# Tuning an antibody against a DUF4364 domain-containing protein

The surface covered by this antibody was mostly helical, with exposed aromatic and aliphatic side chains and a scattering of polar ones. It belonged to a DUF4364 domain-containing protein from the TACK group of archaea, and the binder was an Fv, made of VH and VL domains.

Target sequence: MIKKRTYLDIIAEILSAASVNEGVKKTHIMYRVNLSYNQLHYYLNFLTELNLLETVELSKSKVYKITSKGKEFLKEYEKIGKILTKSST

Starting binder: VH: EVQLVESGGGLVKPGGSLRLSCAASGFTFILYIMHWVRQAPGKGLEWVSSIFATSVLIYYADSVKGRFTISRDNSGNSLFLQMNSLRVEDTAVYYCARLDVPDYGDGFAALFDNWGQGTLVTVSS VL: QSVLTQTPSASGTPGQRVTISCSGSRSNINTPNLYWFQQFPGAAPQLLIYRATERASGVPARFSGSKSDTSASLAISGLRSEDEAHYYCAALKIKNLALVFGGGTKVTVL

Co-folded model of the target and the binder:
């Protein structure tokens, strides 16, 4: 069965979805990361406030892009995954 | 059961150094945002420093910037506060606290649900 | 300005309702990251209220939180002698993960 995602897993999925040069719309993030509307709103605000994600206005369209700090976060997230799997003998 | 146990407090002269530790058990430490909060005798609570799970995001109160360094050893389940150039006004009980972010499905909720017992730092000539 | 202002004390007799206020900027008060902590002498703070109105696990229903645009309140109904403690409001500022604490309110049970 699929294990429950941590908030760190959700953040990493959002940042990965936003790792395209042109940015992504929030509905794409919602679909790709499988978020409810409420989760989407809170996580996008959280990541924007932390400067892991940024908004770009494009002709009445709002897109989200990963920041350089967001890319650094993903790099460190991979290290966390390695430490968690290393606990086995 | 979640436990946070601070240690390393003591008496030190102004200008001196101390290193505080917070040993964590009963939860997956590496996944949590950690904080140091202090309380001078007879006074209120004062935030000191925060460190995100990835250590990419580290923040300090203005009163301690350049003197204190927060760090974590995720494989050793430990949080640290290196305190240099100590001043009399740094005298306080120092607590470590974790930030829990439960997934309620209806939004974000951040909780400071577990605190350690505190360790006393006294800076006196 | 990241100051949260609390009056230093409040009192009541057993069975009465005591209300504690916390005032500050809109960004500190009107936020999902507003807390109330209870602290007994010689002990660490304990979470009482989160999201301004939600009771933490195990907190009795006689504790309730409310908020407006620049003010939050903690009410203790049916005051008991074991409620004598210091009470702190706090806000988490997301952009620097800082806790901004109020100055605390000592509640005395007469």
């Amino acid at each position: 069965m699929i294990k429950k995602r941590t908030y760190l897993d959700i953040i990493a999925e959002i940042l990965s979805a936003a790792s395209v040069n042109e940015g992504v719309k929030k509905t794409h993030i919602m679909y790709r990361v499988n978020l409810s509307y409420n989760q989407l709103h809170y996580y996008l605000n959280f990541l924007t406030e932390l400067n892991l994600l940024e908004t770009v206005e494009l002709s009445k369209s709002k897109v989200y892009k990963i920041t350089s700090k967001g890319k650094e976060f993903l790099k460190e997230y991979e290290k966390i995954g390695k430490i968690l799997t290393k606990s086995s003998t | 059961e979640v436990q946070l146990v601070e240690s390393g407090g003591g008496l030190v002269k102004p200008g001196g150094s101390l290193r505080l530790s917070c040993a964590a058990s009963g939860f997956t430490f590496i996944l949590y945002i950690m904080h140091w909060v202090r309380q001078a005798p007879g006074k209120g609570l004062e935030w000191v420093s925060s460190i995100f799970a990835t250590s990419v995001l580290i923040y300090y109160a203005d009163s301690v910037k350049g003197r204190f360094t927060i760090s974590r050893d995720n494989s050793g389940n430990s949080l640290f506060l290196q305190m240099n150039s100590l001043r009399v006004e740094d005298t306080a009980v120092y607590y470590c606290a974790r930030l829990d972010v439960p997934d309620y499905g209806d939004g974000f909720a951040a909780l400071f649900d577990n605190w350690g017992q505190g360790t006393l730092v006294t800076v006196s000539s | 300005q990241s100051v949260l202002t609390q009056t230093p004390s409040a009192s009541g007799t057993p069975g009465q309702r005591v209300t504690i206020s916390c005032s500050g900027s809109r960004s500190n008060i009107n936020t999902p990251n507003l807390y109330w902590f209870q602290q007994f002498p010689g002990a660490a703070p304990q979470l009482l209220i989160y999201r301004a109105t939600e009771r933490a696990s195990g907190v009795p229903a006689r504790f309730s939180g409310s908020k407006s645009d620049t003010s939050a309140s903690l009410a203790i109904s049916g005051l008991r002698s074991e409620d004598e403690a210091h009470y702190y409001c706090a806000a988490l500022k997301i952009k620097n993960l800082a806790l901004v604490f109020g100055g605390g309110t000592k509640v005395t049970v007469l």

All structures and outcomes here were computed, and none has been checked by experiment. Numbering runs sequentially along each chain, without an antibody numbering scheme. Binder residues are marked VH or VL, and unmarked residues are the target's. Each variant was compared with the parent sequence, meaning the best design up to that point.

## VH Ile30Asp

Carrying VH Ile30Asp, the binder was predicted to be far weaker than the parent sequence. The original isoleucine in CDR-H1 lay against the target's Ile80, Ile83 and Leu84, a greasy patch on one helix. With aspartate there, no reliable complex emerged. A carboxylate is costly to strip of water, and this patch probably offered nothing in return. The substitution was dropped.

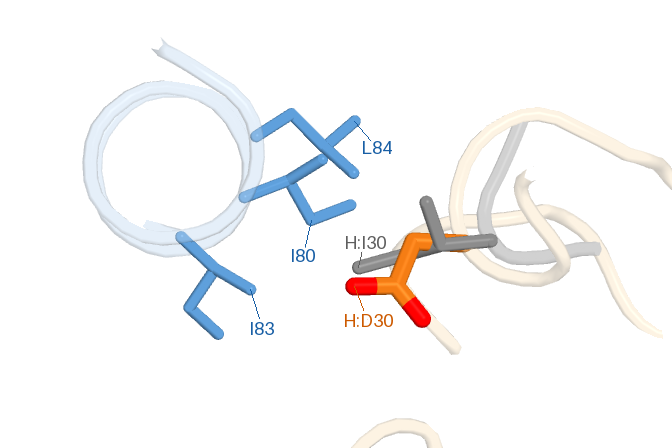
VH Ile30Asp near Ile80, Ile83 and Leu84, with the old side chain gray, the new one orange and target residues blue. Dashes in these pictures mark polar contacts in a single prediction; the text goes by what most predictions agree on, which may be fewer bonds.

## VL Ile94Leu

The VL Ile94Leu change left predicted affinity about where it was. In CDR-L3, isoleucine touched Phe46, Glu49 and Leu50. Leucine kept the first two and let go of Leu50, while VH Phe108 picked up Tyr43. The two isomers appeared similarly suited to this largely nonpolar spot, and the parent sequence stayed.

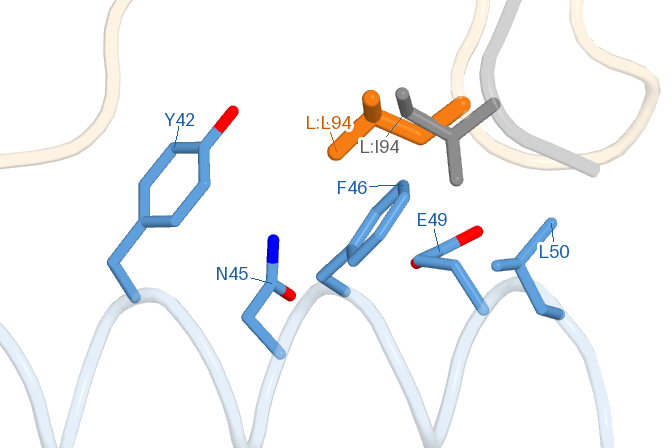
VL Ile94Leu with target Tyr42, Asn45, Phe46, Glu49 and Leu50.

## VH Thr54Ser and Gly107Asp

The computed effect of VH Thr54Ser with VH Gly107Asp was a reduction in binding. VH Thr54 in CDR-H2 had rested on Phe73 and Glu76, and VH Gly107 in CDR-H3 had grazed Asn38. The variant could not be placed on the target with confidence. Losing threonine's methyl group or replacing a flexible glycine with a charged residue could each have hurt. Neither was kept.

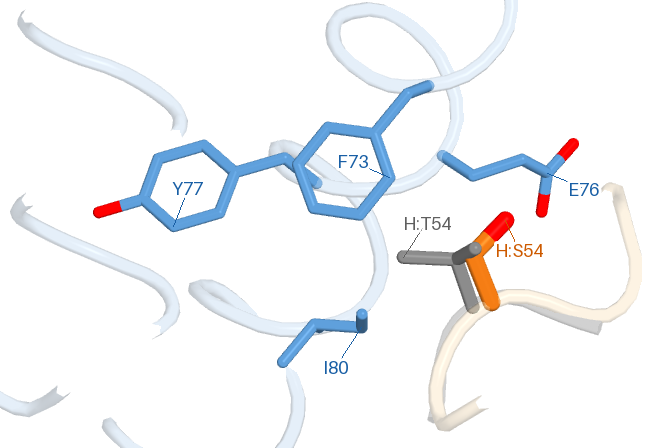
VH Thr54Ser with target Phe73, Glu76, Tyr77 and Ile80.

## VL Pro32Phe

According to the model, VL Pro32Phe likely had little effect on binding. Neither proline nor phenylalanine at this CDR-L1 position held a consistent contact with the target, although VH Leu31 lost its contact with Leu8. The added ring apparently found nothing to engage, and it was not adopted.

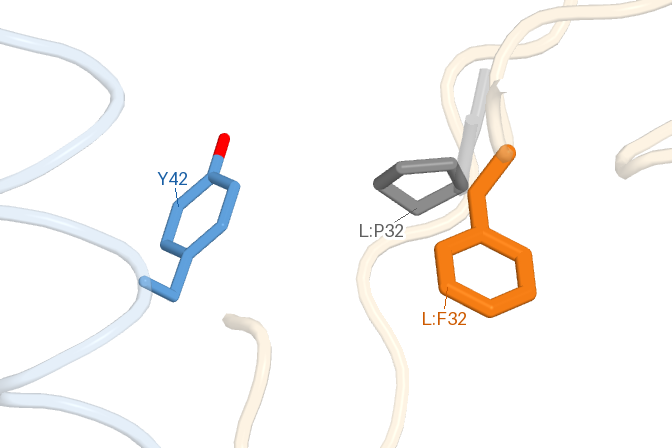
VL Pro32Phe with target Tyr42.

## VH Ile30Val and Ala53Val

In this binder, VH Ile30Val together with VH Ala53Val boosted predicted binding. VH Val30 still covered Ile80, Ile83 and Leu84, and VH Val53 in CDR-H2 met Leu8, as alanine had. Around them, VH Leu31 gained Leu84 and VH Phe52 gained the target's Leu52, while VH Val56 lost Glu76 and VH Leu57 lost Lys69.

The loops seem to have traded contacts with charged residues for contacts with leucines, which would suit their own nonpolar side chains. Neither valine was tried alone, so the credit belonged to the pair. Both entered the parent sequence.

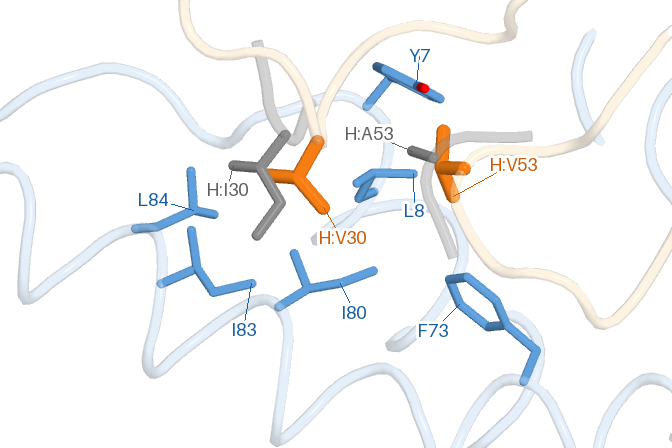
VH Ile30Val and Ala53Val with target Tyr7, Leu8, Phe73, Ile80, Ile83 and Leu84.

## VH Val53Pro and Ser55Pro

With VH Val53Pro and VH Ser55Pro, the binder was expected to be much weaker than its parent. VH Val53 had touched Leu8, VH Ser55 had no regular partner, and the variant gave no trustworthy binding arrangement. Proline restricts the backbone and removes an amide hydrogen, so two so close together may have distorted CDR-H2. Both were discarded.

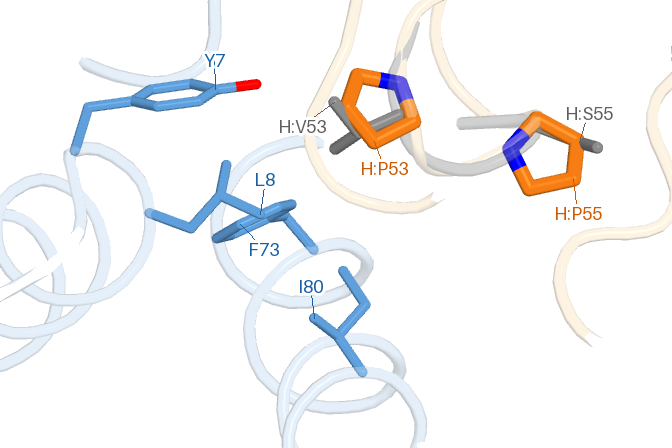
VH Val53Pro and Ser55Pro, laid onto the earlier design's pose, with target Tyr7, Leu8, Phe73 and Ile80.

## VH Ala110Leu

The VH Ala110Leu change greatly increased predicted affinity. Alanine at this CDR-H3 position had made no lasting contact with the target, whereas leucine just reached Phe46. Elsewhere, VH Phe108 gained Tyr43, VH Asp106 settled against Asn38 and VH Val56 gained Phe73.

So light a touch on Phe46 hardly accounts for a gain this large. The bigger nonpolar side chain may also have braced the loop and helped its neighbours seat. It was carried forward.

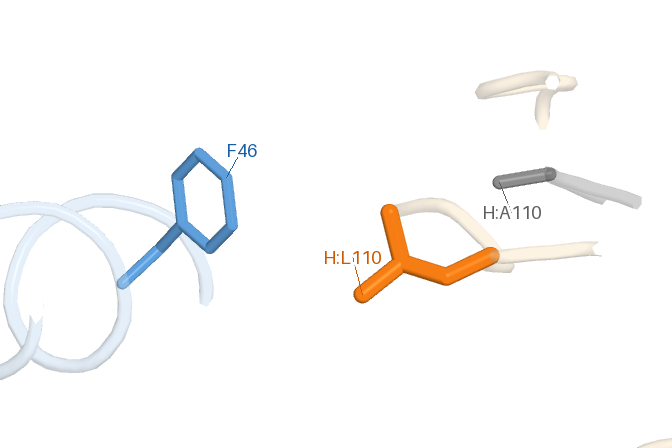
VH Ala110Leu with target Phe46.

## VH Asp106His and VL Arg51Phe

Judged against the parent sequence, the modelled effect of VH Asp106His with VL Arg51Phe was neutral. VH Asp106 had both leaned on Asn38 and hydrogen bonded to it, and histidine kept the contact without the bond. VL position 51, in CDR-L2, stayed clear of the target with either residue, and VH Thr54 lost Phe73. The hydrogen bond looked dispensable, at least in this pairing. The parent was retained.

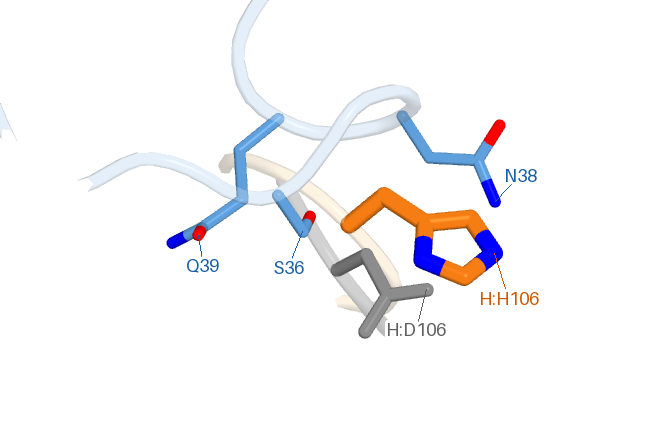
VH Asp106His with target Ser36, Asn38 and Gln39.

## VH Val53Tyr and Asp103Lys

The model suggested that VH Val53Tyr with VH Asp103Lys made little difference to binding. Tyrosine extended valine's contact with Leu8 to Tyr7 and Phe73. In CDR-H3, VH Asp103 had by then formed a salt bridge with Lys4, and lysine, bearing the same charge as that partner, engaged nothing steadily. Extra aromatic packing may have offset the lost bridge, or both may have mattered little. Neither substitution was taken up.

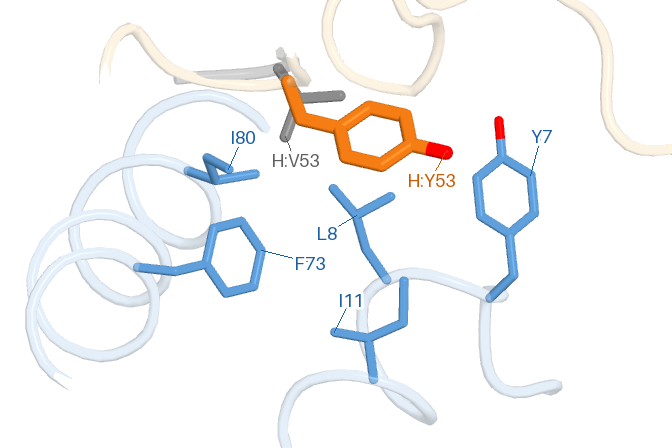
VH Val53Tyr with target Tyr7, Leu8, Ile11, Phe73 and Ile80.

## VH Leu57Lys and Asp106Thr

Together, VH Leu57Lys and VH Asp106Thr sharply reduced predicted binding. VH Leu57 in CDR-H2 had nestled against the target's Leu50 and Leu52, and VH Asp106 had bonded to Asn38. Neither replacement held on to the target, and the binder shifted position. Also gone were the Lys4 salt bridge, the backbone hydrogen bond from VH Val56 to Lys69, and the VH Thr54 contact with Phe73.

A charge facing two leucines was a plausible cause, though threonine's share could not be separated out. The variant was set aside.

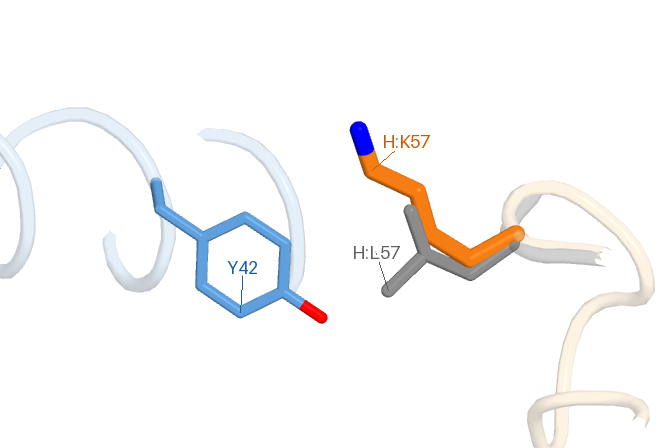
VH Leu57Lys with target Tyr42, the old binder laid onto the new pose.

## VH Leu57Trp

Carrying VH Leu57Trp, the binder was probably weaker than the parent sequence. Tryptophan kept the target's Leu52, gave up Leu50 and reached Lys69 and Phe73. New hydrogen bonds joined VH Tyr59 to Lys69 and VH Asp106 to Gln39, and VH Val56 regained Glu76. However, VH Phe52 lost both Leu50 and Leu52 of the target, and VH Thr54 lost Phe73.

The bulky indole seems to have crowded its neighbour off the leucine pair, a loss the new polar contacts did not repay. Leucine stayed.

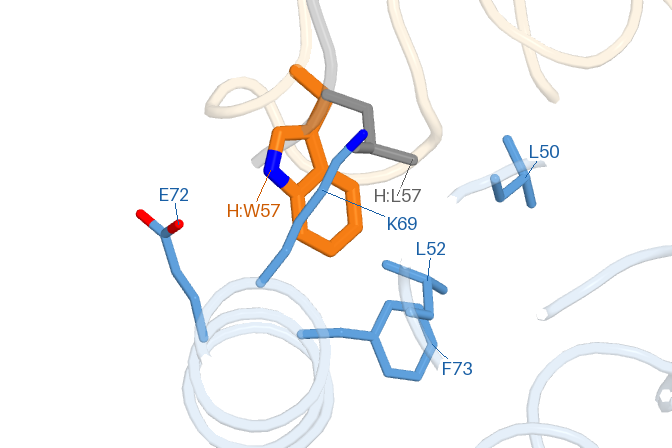
VH Leu57Trp with target Leu50, Leu52, Lys69, Glu72 and Phe73.

## VH Phe52Leu and Leu57Met

Combining VH Phe52Leu with VH Leu57Met decreased computed affinity. The CDR-H2 phenylalanine had sat against the target's Leu50, Leu52 and Phe73, but its replacement only brushed Tyr7, Leu8 and Phe73. Methionine preserved the contacts of VH Leu57 and added Lys69. Meanwhile, VH Leu31 lost Leu8, VH Thr54 lost Ile80 and VH Val56 lost its bond to Lys69.

An underfilled site at VH position 52 was a reasonable explanation, although methionine may have contributed. The pair was not kept.

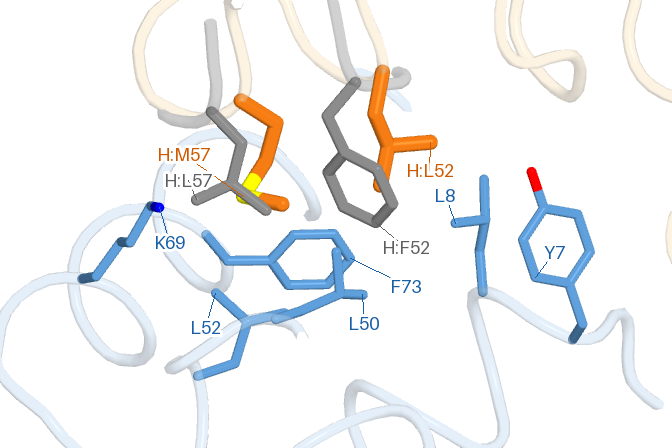
VH Leu57Met and Phe52Leu with target Tyr7, Leu8, Leu50, Leu52, Lys69 and Phe73.

## VH Val101Ile

The predicted effect of VH Val101Ile on binding was neutral. Both branched side chains in CDR-H3 lay against the ring of Tyr7. The extra carbon found no new partner, suggesting that valine already did the job, and the parent sequence stood.

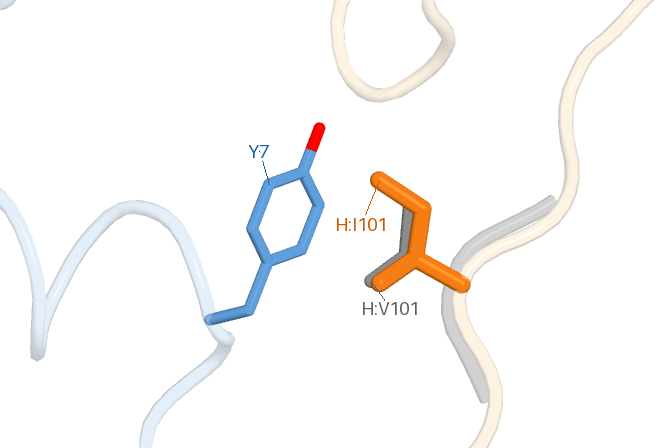
VH Val101Ile with target Tyr7.

## VH Gly107Asn and Leu110Phe

From the model's results, VH Gly107Asn with VH Leu110Phe likely diminished binding a great deal. VH Gly107 had skimmed Tyr42, and asparagine lost that touch. VH Phe110 met Phe46 more fully than leucine had, so the contacts alone did not explain the decline. The loop may need glycine's backbone freedom, or the ring may have been too bulky. Both substitutions were left behind.

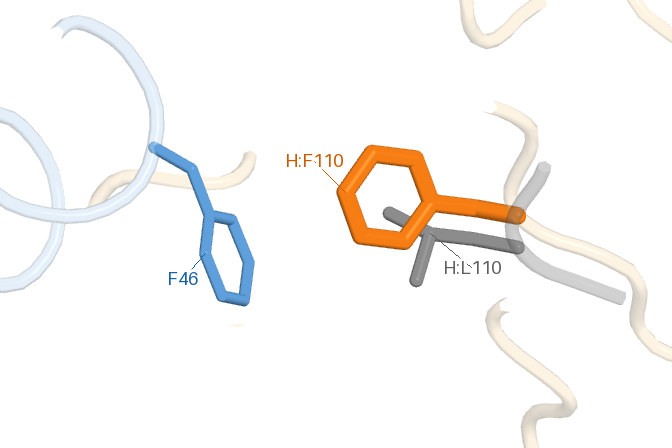
VH Leu110Phe with target Phe46.

## VH Asp100Gly

In this binder, VH Asp100Gly was predicted to boost binding. Neither residue at this CDR-H3 position made a stable contact with the target, so contacts offered no explanation. Removing a charge or freeing the backbone may have helped the loop adopt its bound shape. Glycine joined the parent sequence.

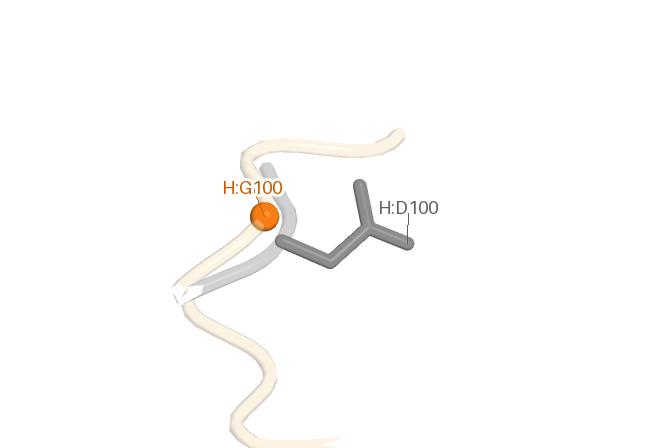
VH Asp100Gly, with no target residue close enough to be drawn.

## VH Phe52Tyr

With VH Phe52Tyr, the binder was expected to be far weaker than its parent. Tyrosine retained Leu50 and Phe73 but lost the target's Leu52. VH Val56 also stopped packing against Lys69 and Phe73, while VH Val30 regained Ile83. The only chemical difference was a hydroxyl group, which probably found neither room nor a hydrogen bonding partner in this nonpolar site. Phenylalanine stayed.

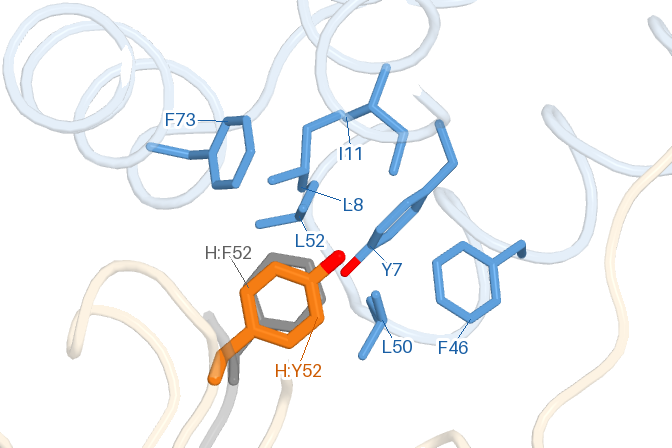
VH Phe52Tyr with target Tyr7, Leu8, Ile11, Phe46, Leu50, Leu52 and Phe73.

## The resulting design

The best design carried VH Ile30Val, Ala53Val, Asp100Gly and Ala110Leu, with VL unchanged. It was predicted to bind far better than the starting antibody, through a confidently modelled interface.

Final binder: VH: EVQLVESGGGLVKPGGSLRLSCAASGFTFVLYIMHWVRQAPGKGLEWVSSIFVTSVLIYYADSVKGRFTISRDNSGNSLFLQMNSLRVEDTAVYYCARLGVPDYGDGFALLFDNWGQGTLVTVSS VL: QSVLTQTPSASGTPGQRVTISCSGSRSNINTPNLYWFQQFPGAAPQLLIYRATERASGVPARFSGSKSDTSASLAISGLRSEDEAHYYCAALKIKNLALVFGGGTKVTVL

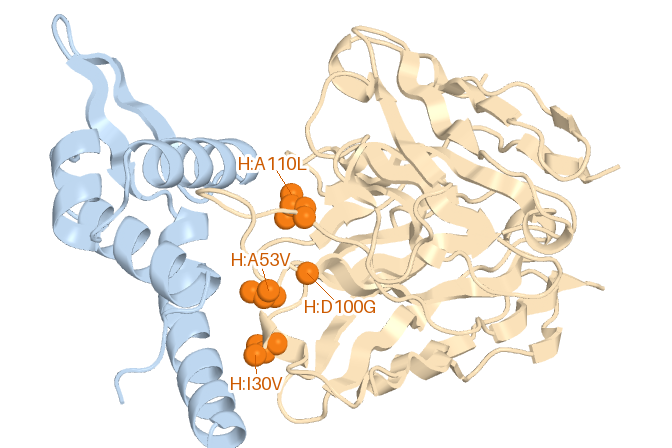
The whole final complex, with the target pale blue, the binder pale orange and side chains that differ from the start as orange spheres.

## What this target wants from a binder

The predictions favored closely fitted nonpolar side chains. On the target's Leu50, Leu52 and Phe73 patch, that meant phenylalanine at VH 52 and leucine at VH 57, supported by VH Val56. The Ile80 and Leu84 patch suited a branched aliphatic residue at VH 30, beside VH Leu31, while VH Val53 covered Leu8 and VH Val101 covered Tyr7. Around Tyr42, Tyr43 and Phe46, the favored arrangement used VH Phe108 and VH Leu110, with isoleucine or leucine at VL 94. Away from the contacts, glycine was preferred to aspartate at VH 100.

The polar links from VH Asp103 to Lys4 and VH Asp106 to Asn38 seemed more negotiable, since each disappeared in a paired variant without net predicted cost.

The predictions argued against aspartate at VH 30, tyrosine at VH 52 and tryptophan at VH 57. Evidence from pairs also urged caution with lysine at VH 57, a smaller residue at VH 52, prolines in CDR-H2, phenylalanine at VH 110 and replacements for VH Gly107. Throughout, they favored preserving the fit on the hydrophobic patches over simply adding contacts.